# Mutations in a nanobody designed against a Xanthomonas integrase domain

The target was an integrase SAM-like N-terminal domain-containing protein from Xanthomonas, possibly just one domain of it.

Target sequence: MTLSALIDRYVKDLGKFRPMSATRGNLKRCEESLGEREVTTLTGQDILTHIGQRKAGPATVTIELGFLDEVLAAGRSLWSMTIPDVATATRPVLRRAGAIAKPVSATGGRRRRSWTT

The site centred on the target helix carrying Gln45 to Gln53. Ser33, Glu36 and Arg37 formed one flank, and Val93 and Ala97 to Ala99 formed a largely nonpolar one.

Starting nanobody: EVQLVESGGGLVQAGDSLRLSCTASGRTSDIGVIAWFRQAPGKEREFVSVILPRFGITDYADSVRGRFSISADSAKNTVYLQMNSLKPEDTAVYYCAVPDGKRPSGFSSLSGYAHWGQGTQVTVSS

In silico complex, binder last:
Amino acid sequence: MTLSALIDRYVKDLGKFRPMSATRGNLKRCEESLGEREVTTLTGQDILTHIGQRKAGPATVTIELGFLDEVLAAGRSLWSMTIPDVATATRPVLRRAGAIAKPVSATGGRRRRSWTT
Amino acid sequence: EVQLVESGGGLVQAGDSLRLSCTASGRTSDIGVIAWFRQAPGKEREFVSVILPRFGITDYADSVRGRFSISADSAKNTVYLQMNSLKPEDTAVYYCAVPDGKRPSGFSSLSGYAHWGQGTQVTVSS
């Protein structure tokens, strides 16, 4: 199953319970880039290559990876797919490089300052 | 639309150092991944090194790790490959490459790259 097919299934099946416009919007760039990839063969290098080409700030990349991670997790948990946990595995490298935002404080909802690239 | 030109190749002796340059022209503002590959006579083109210049993320093939170093100069649209402790086995044509952004593969895979330079010859004698 391609990433595009998994996104379509996710939107169709979970769209019955909540609106999916934000999900579609935040997955658009990943789908344009990685949509033809077989989800079972995704690697950390695929994520790094996509992020390397992605023209967006750390806050946007953080959000997009979060939506991708949710779709991949749904494939594993709801549809019993063997999908590598590549989005989670690449976050430490991306965070150290400044490509994604740091986690917000546990004591408040205040965002950390935006990263510049 | 993007054009890549390698330079800095030559004939050197084992143990020598050499620095290759890859200069990009044309539509360069969006280059986010640059890799070096090499092709020895009679062999397949193989991954050498990659840089994501926006983030300073680099990686290397195991055969060159610790000897080669990749860097970028954004002001010159140039990526460098510093090759130290050269061996006869490093003899190859060296190519730089960038992906097209539409179908990225893992950065060590040939299939992810759409734009290639013409190559620069590196020859390491005993």
């Amino acid at each position: 199953m391609t990433l595009s097919a998994l996104i379509d299934r996710y939107v169709k099946d979970l769209g019955k319970f909540r609106p999916m416009s934000a999900t579609r919007g935040n997955l658009k760039r990943c789908e344009e880039s990685l949509g033809e990839r077989e989800v079972t063969t995704l690697t950390g290098q695929d994520i790094l290559t996509h992020i390397g080409q992605r023209k967006a700030g750390p806050a946007t990349v953080t959000i997009e990876l979060g939506f991708l991670d949710e779709v991949l997790a749904a494939g594993r948990s709801l549809w019993s797919m063997t999908i590598p946990d590549v989005a989670t595995a690449t976050r430490p490298v991306l965070r150290r490089a400044g490509a994604i935002a740091k986690p917000v404080s546990a004591t408040g909802g205040r965002r950390r300052r935006s990263w510049t690239t | 639309e993007v054009q890549l030109v390698e330079s800095g190749g030559g004939l050197v002796q084992a143990g020598d150092s050499l620095r290759l340059s890859c200069t990009a022209s044309g539509r360069t503002s969006d280059i986010g991944v640059i890799a070096w590959f090499r092709q020895a006579p009679g062999k397949e083109r193989e991954f050498v090194s990659v840089i994501l210049p926006r983030f300073g993320i680099t990686d290397y093939a195991d055969s060159v790790r610790g000897r080669f170093s990749i860097s970028a100069d954004s002001a010159k649209n140039t990526v460098y490959l510093q090759m130290n402790s050269l061996k006869p086995e490093d003899t190859a044509v060296y190519y730089c490459a960038v992906p097209d952004g539409k179908r990225p593969s893992g950065f060590s895979s040939l299939s992810g790259y759409a734009h290639w330079g013409q190559g620069t010859q590196v020859t390491v004698s005993s």

Both chains are numbered sequentially, without an antibody scheme. All structures and binding effects here were computed, and none was measured. Each mutant was built on the baseline, the best nanobody so far, and compared with it.

## Leucine at 53, tyrosine at 107

With leucine in place of Pro53 and tyrosine in place of Phe107, the binder was predicted to bind more readily. In CDR3, Tyr107 kept the old ring's packing against target Gln45 and Leu48 and its hydrogen bond to Gln45, adding a backbone-mediated bond to Thr49. Neither residue at CDR2 position 53 made steady contact, and binder Val33 lost its packing on target Thr49. Tyrosine may suit this partly polar surface, but its effect was not isolated. Both mutations entered the baseline.

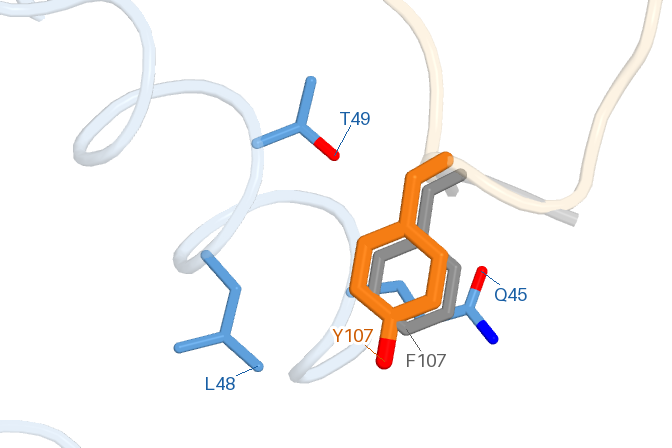
Tyrosine (orange) in place of Phe107 (gray), with target Gln45, Leu48 and Thr49 in blue. The close-ups each come from a single predicted structure, whose polar contacts are dashed; the description keeps to bonds found in a majority of the models.

## Leucine at 54, valine at 57

Relative to the baseline, leucine in place of Arg54 and valine in place of Ile57 probably bound far worse. No reliable pose emerged. These CDR2 residues had served different purposes: Arg54 hydrogen-bonded to the backbone of target Arg54 and Ala56, while Ile57 packed against target Val93 and Ala97. Leucine's side chain cannot donate hydrogen bonds and valine has less reach, so either could have mattered. Both were discarded.

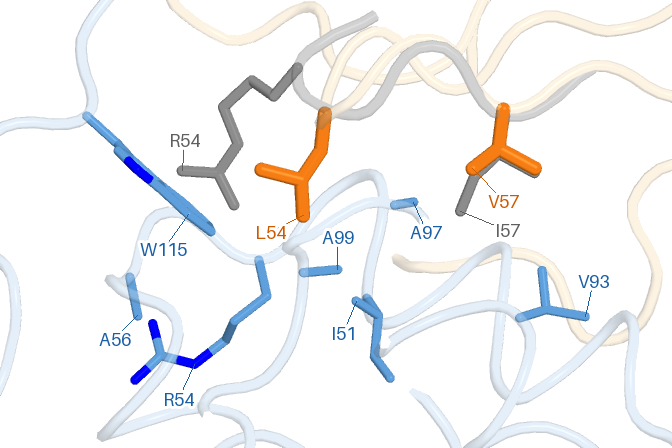
Leucine at 54 and valine at 57, laid onto the earlier pose, with target residues including Arg54, Ala56, Val93 and Ala97.

## Arginine at 101

The binder was changed by arginine in place of Gly101, and predicted binding was enhanced. The CDR3 glycine had only grazed target Gln53, and arginine brushed both Gln53 and Ser33. Such faint contacts did not explain the gain. Arg101 joined the baseline.

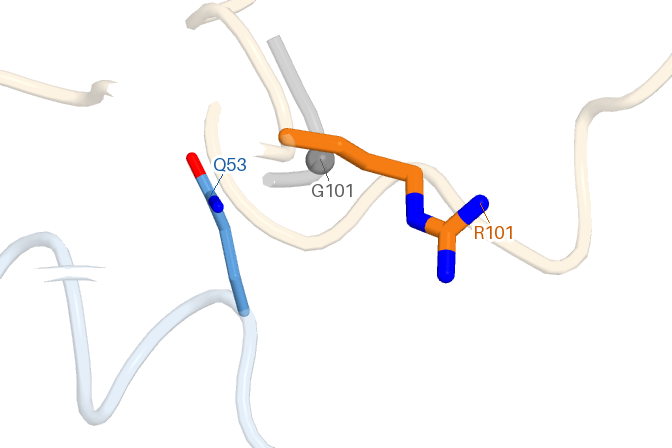
Arginine in place of Gly101, with target Gln53.

## Glycine at 104

The form with glycine in place of Pro104 was expected to grip about as tightly. Proline's packing on target Ser33 gave way to a hydrogen bond between the two backbones, which glycine's free amide group permits. Nearby, binder Arg103 lost its salt bridge to target Glu36. These changes may have cancelled, and proline stayed.

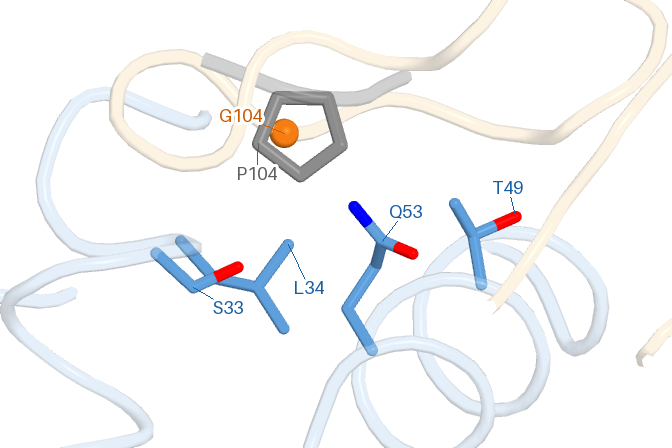
Glycine in place of Pro104, with target Ser33, Leu34, Thr49 and Gln53.

## Valine at 52, histidine at 101

Given valine in place of Leu52 and histidine in place of Arg101, the binder was predicted to bind less readily. Leucine in CDR2 had packed against target Leu48 and Gly52, which the shorter valine hardly reached. Histidine retained only a faint touch on target Gln53, while binder Phe55 gained packing on target Gly98. Poorer filling at 52 was a plausible, though untested, cause. Neither mutation was kept.

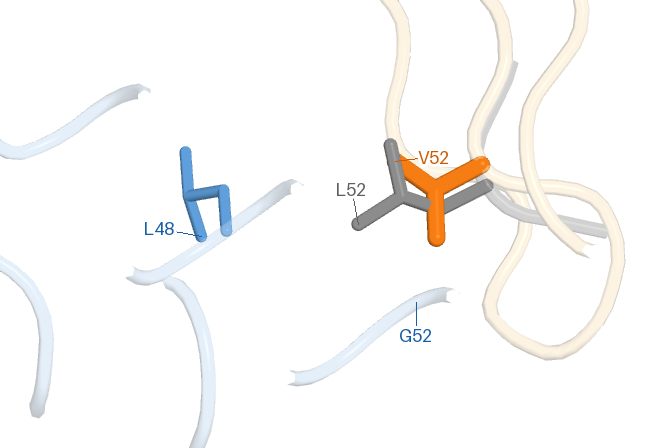
Valine in place of Leu52, with target Leu48 and Gly52.

## Serine at 101

Serine in place of Arg101 probably bound about the same as the baseline. It skimmed target Gln53 and no longer reached Ser33. Since a small neutral residue sufficed, arginine's earlier advantage seemed not to require charge or length; replacing a flexible glycine might have been enough. Arginine remained.

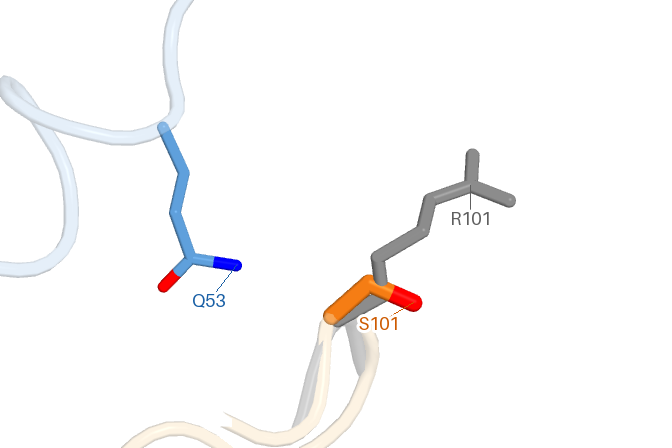
Serine in place of Arg101, with target Gln53.

## Proline at 103, asparagine at 105

CDR3 received proline in place of Arg103 and asparagine in place of Ser105, and a large impairment was predicted. The mutant could not be placed with confidence. Arg103 had packed against target Glu36 and formed a salt bridge with it, while Ser105 had made a backbone-mediated bond to target Thr49. Proline removed the charge and may have distorted the loop, though asparagine could have contributed. Both were dropped.

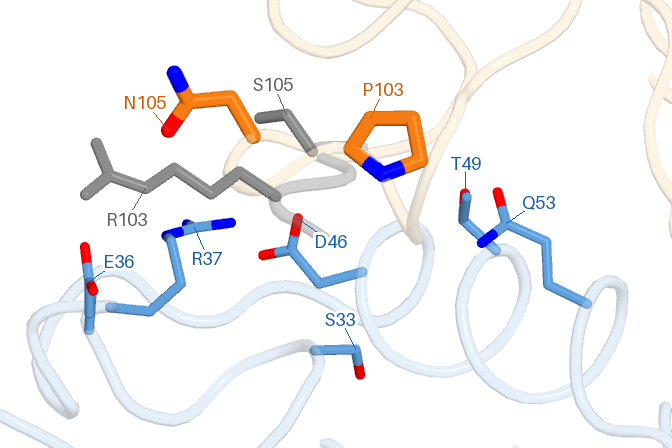
Proline at 103 and asparagine at 105, laid onto the earlier pose, with target residues including Glu36, Arg37 and Thr49.

## Leucine at 59, tyrosine at 106

The form with leucine in place of Asp59 and tyrosine in place of Gly106 was expected to grip far less tightly. Its pose was unresolved. Asp59 had lain at the margin, just touching target Gln45, whereas Gly106 had come close enough for a backbone hydrogen bond with target Asp46. A bulky ring might not fit there, but the paired mutations left the cause open. The baseline stood.

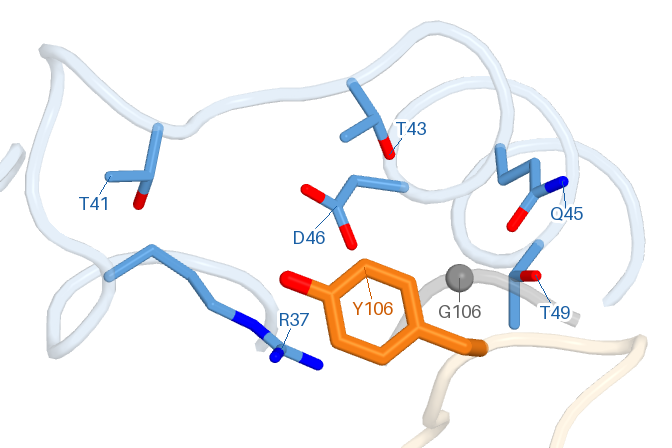
Tyrosine in place of Gly106, with target residues including Gln45, Asp46 and Thr49.

## Tyrosine at 52, asparagine at 99

With tyrosine in place of Leu52 and asparagine in place of Pro99, the binder was predicted to bind far less readily. No dependable pose was found. Leu52 had rested on target Leu48 and Gly52, and CDR3's Pro99 on target Thr49 and Gln53. Both mutations brought polar groups to packing positions, and losing proline may also have loosened the loop. Neither was carried forward.

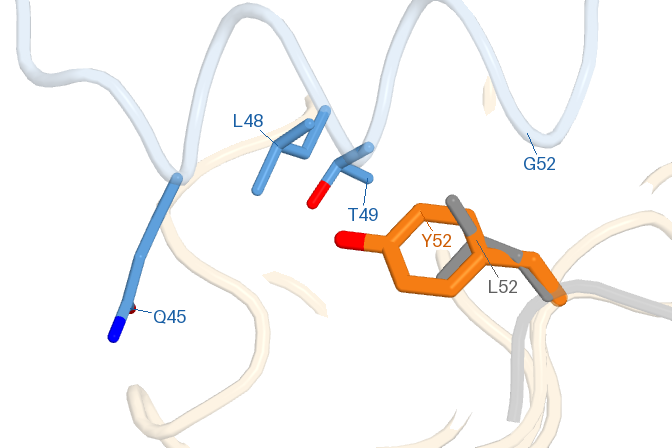
Tyrosine in place of Leu52, with target Gln45, Leu48, Thr49 and Gly52.

## Lysine at 103

Against the baseline, lysine in place of Arg103 probably bound about equally well. It preserved both the packing and the salt bridge with target Glu36, suggesting that either long, positive side chain suited this acidic spot. Arginine was retained.

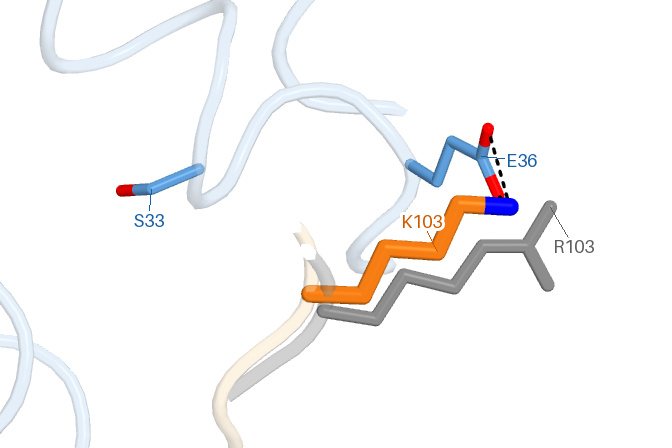
Lysine in place of Arg103, with target Ser33 and Glu36.

## Asparagine at 106

The binder was changed by asparagine in place of Gly106, and predicted binding fell sharply. Asparagine kept the bond to target Asp46 and added packing on Gln45 and Asp46, but neighbouring binder Tyr107 lost its backbone-mediated bond to target Gln45. This single mutation suggested that a side chain here disturbed the loop's close fit against the helix, despite adding contacts. Glycine stayed.

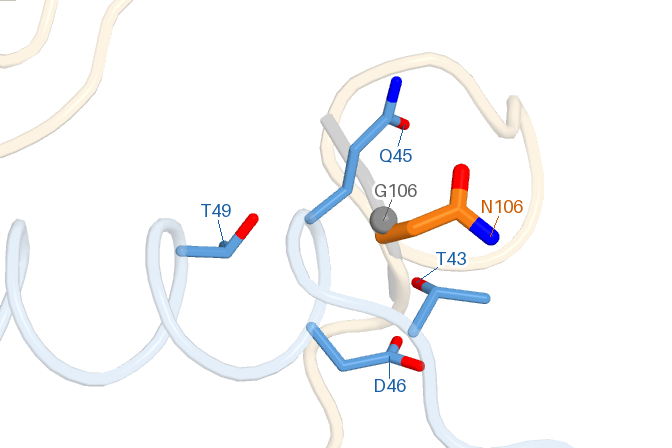
Asparagine in place of Gly106, with target Thr43, Gln45, Asp46 and Thr49.

## Aspartate at 29, arginine at 105

The form with aspartate in place of Ser29 and arginine in place of Ser105 was expected to grip about as tightly. Both kept their backbone-mediated bonds, CDR1 position 29 to target Lys55 and position 105 to target Thr49. Arg105 also packed against target Arg37, where repulsion between like charges may have offset the added contact. The pair was not adopted.

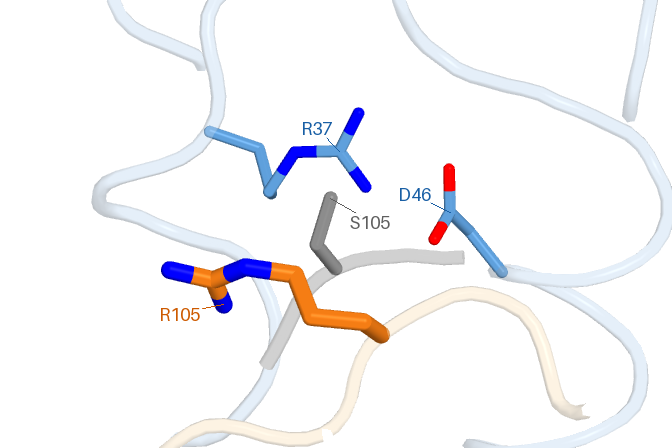
Arginine in place of Ser105, with target Arg37 and Asp46.

## Leucine at 57, arginine at 105

Carrying leucine in place of Ile57 and arginine in place of Ser105, the binder was predicted to bind more readily. Arg105 again lay against target Arg37 and kept the Thr49 bond. Leu57 held target Ala97 but lost Val93. Binder Phe55 gained packing on Ala97, while binder Leu52 lost target Leu48. Repacking of CDR2 may have helped, although the mixed contacts gave no clear explanation and neither mutation was tested alone. Both entered the baseline.

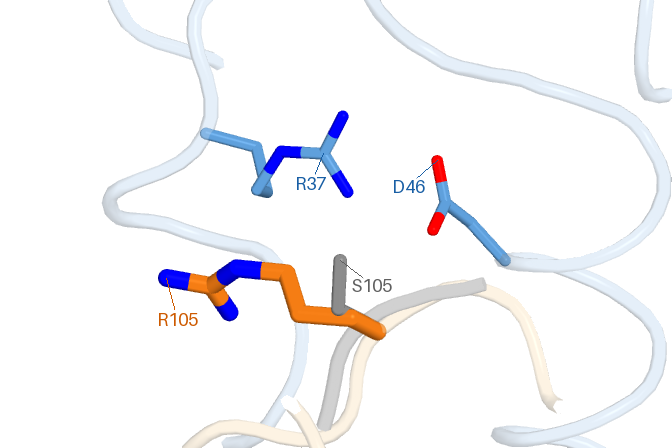
Arginine in place of Ser105, with target Arg37 and Asp46.

## Serine at 106, arginine at 107

Relative to this baseline, serine in place of Gly106 and arginine in place of Tyr107 probably bound far worse. The pose became too uncertain to interpret. Gly106 had bonded to target Asp46, and Tyr107 had bonded to Gln45 and Thr49 while packing on Gln45 and Leu48. Crowding at 106 would fit the earlier mutants, but exchanging a ring for a charge beside target Leu48 could also have hurt. Both were discarded.

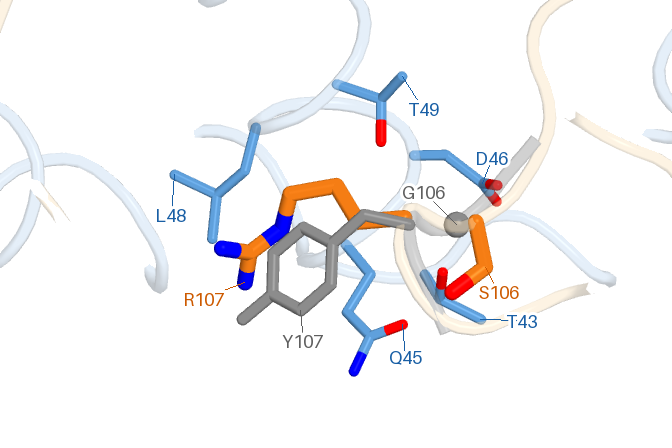
Serine at 106 and arginine at 107, laid onto the earlier pose, with target residues including Gln45, Asp46 and Leu48.

## Glycine at 104, aspartate at 109

CDR3 received glycine in place of Pro104 and aspartate in place of Ser109, with no net effect on predicted binding. Glycine again traded packing on target Ser33 for a bond between backbones, and position 109 made no lasting contact before or after. Binder Val33 gained packing on target Gln53, but binder Asp100 lost its bond to that residue, and binder Phe55 lost target Ala97. The baseline was unchanged.

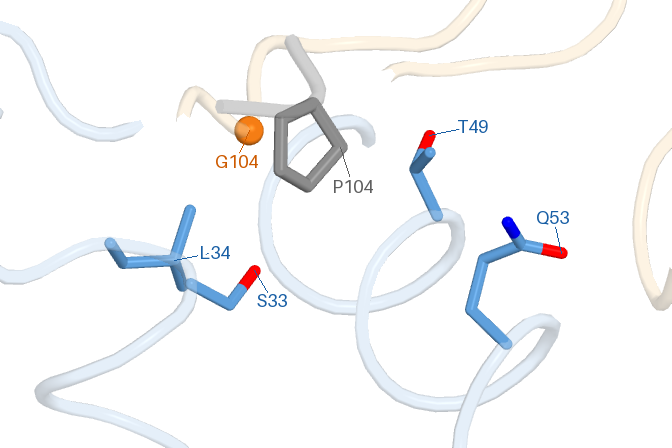
Glycine in place of Pro104, with target Ser33, Leu34, Thr49 and Gln53.

## Glutamate at 30, phenylalanine at 52

The form with glutamate in place of Asp30 and phenylalanine in place of Leu52 was expected to grip about as tightly. Despite keeping its charge, CDR1 position 30 lost the salt bridge to target Lys55. Phe52 covered target Leu48 as well as Gly52, and binder Phe55 also reached Gly52. Binder Leu57 shifted from target Ala97 to Val93, and binder Asp100 lost its Gln53 bond. Extra packing may have balanced the polar losses. Neither mutation was kept.

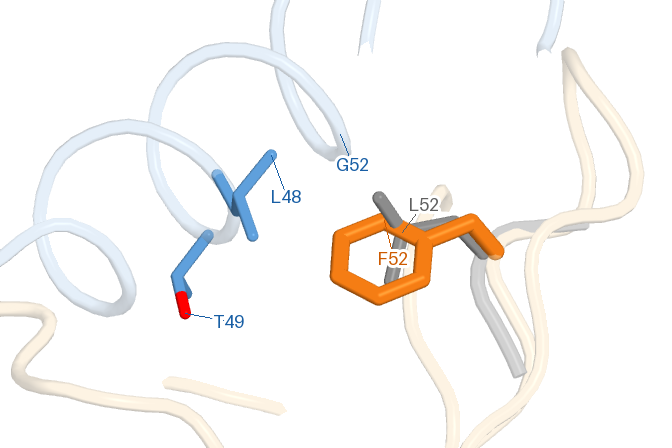
Phenylalanine in place of Leu52, with target Leu48, Thr49 and Gly52.

## The resulting design and the target's preferences

The best design carried Leu53, Leu57, Arg101, Arg105 and Tyr107. It was predicted to bind far better than the starting nanobody, with moderate confidence in its interface.

Final nanobody: EVQLVESGGGLVQAGDSLRLSCTASGRTSDIGVIAWFRQAPGKEREFVSVILLRFGLTDYADSVRGRFSISADSAKNTVYLQMNSLKPEDTAVYYCAVPDRKRPRGYSSLSGYAHWGQGTQVTVSS

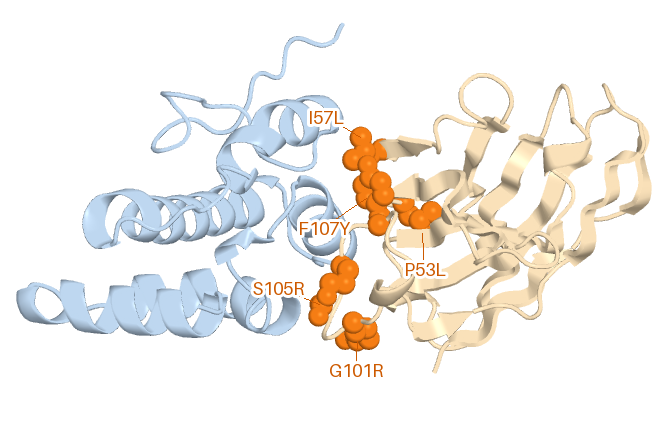
The final complex, with the target pale blue, the binder pale orange and side chains that differ from the start as orange spheres.

The predictions favored a CDR3 held closely against the target helix, with binder residues 105 to 108 making backbone-mediated bonds to Gln45, Asp46 and Thr49. That arrangement suited glycine at 106 and an aromatic residue at 107. Arginine or lysine at 103 paired with target Glu36, and Asp30 with target Lys55. Positions 101 and 104 allowed more variety.

In CDR2, the favored designs had leucine or phenylalanine at 52 over target Gly52, Arg54 bonding to the target backbone, and nonpolar Phe55 and Leu57 around target Ala97.

The clearest thing to avoid was a side chain at 106. Paired mutations also argued, less conclusively, against valine or tyrosine at 52, proline at 103, and replacing the binder's Arg54, Pro99 or ring at 107.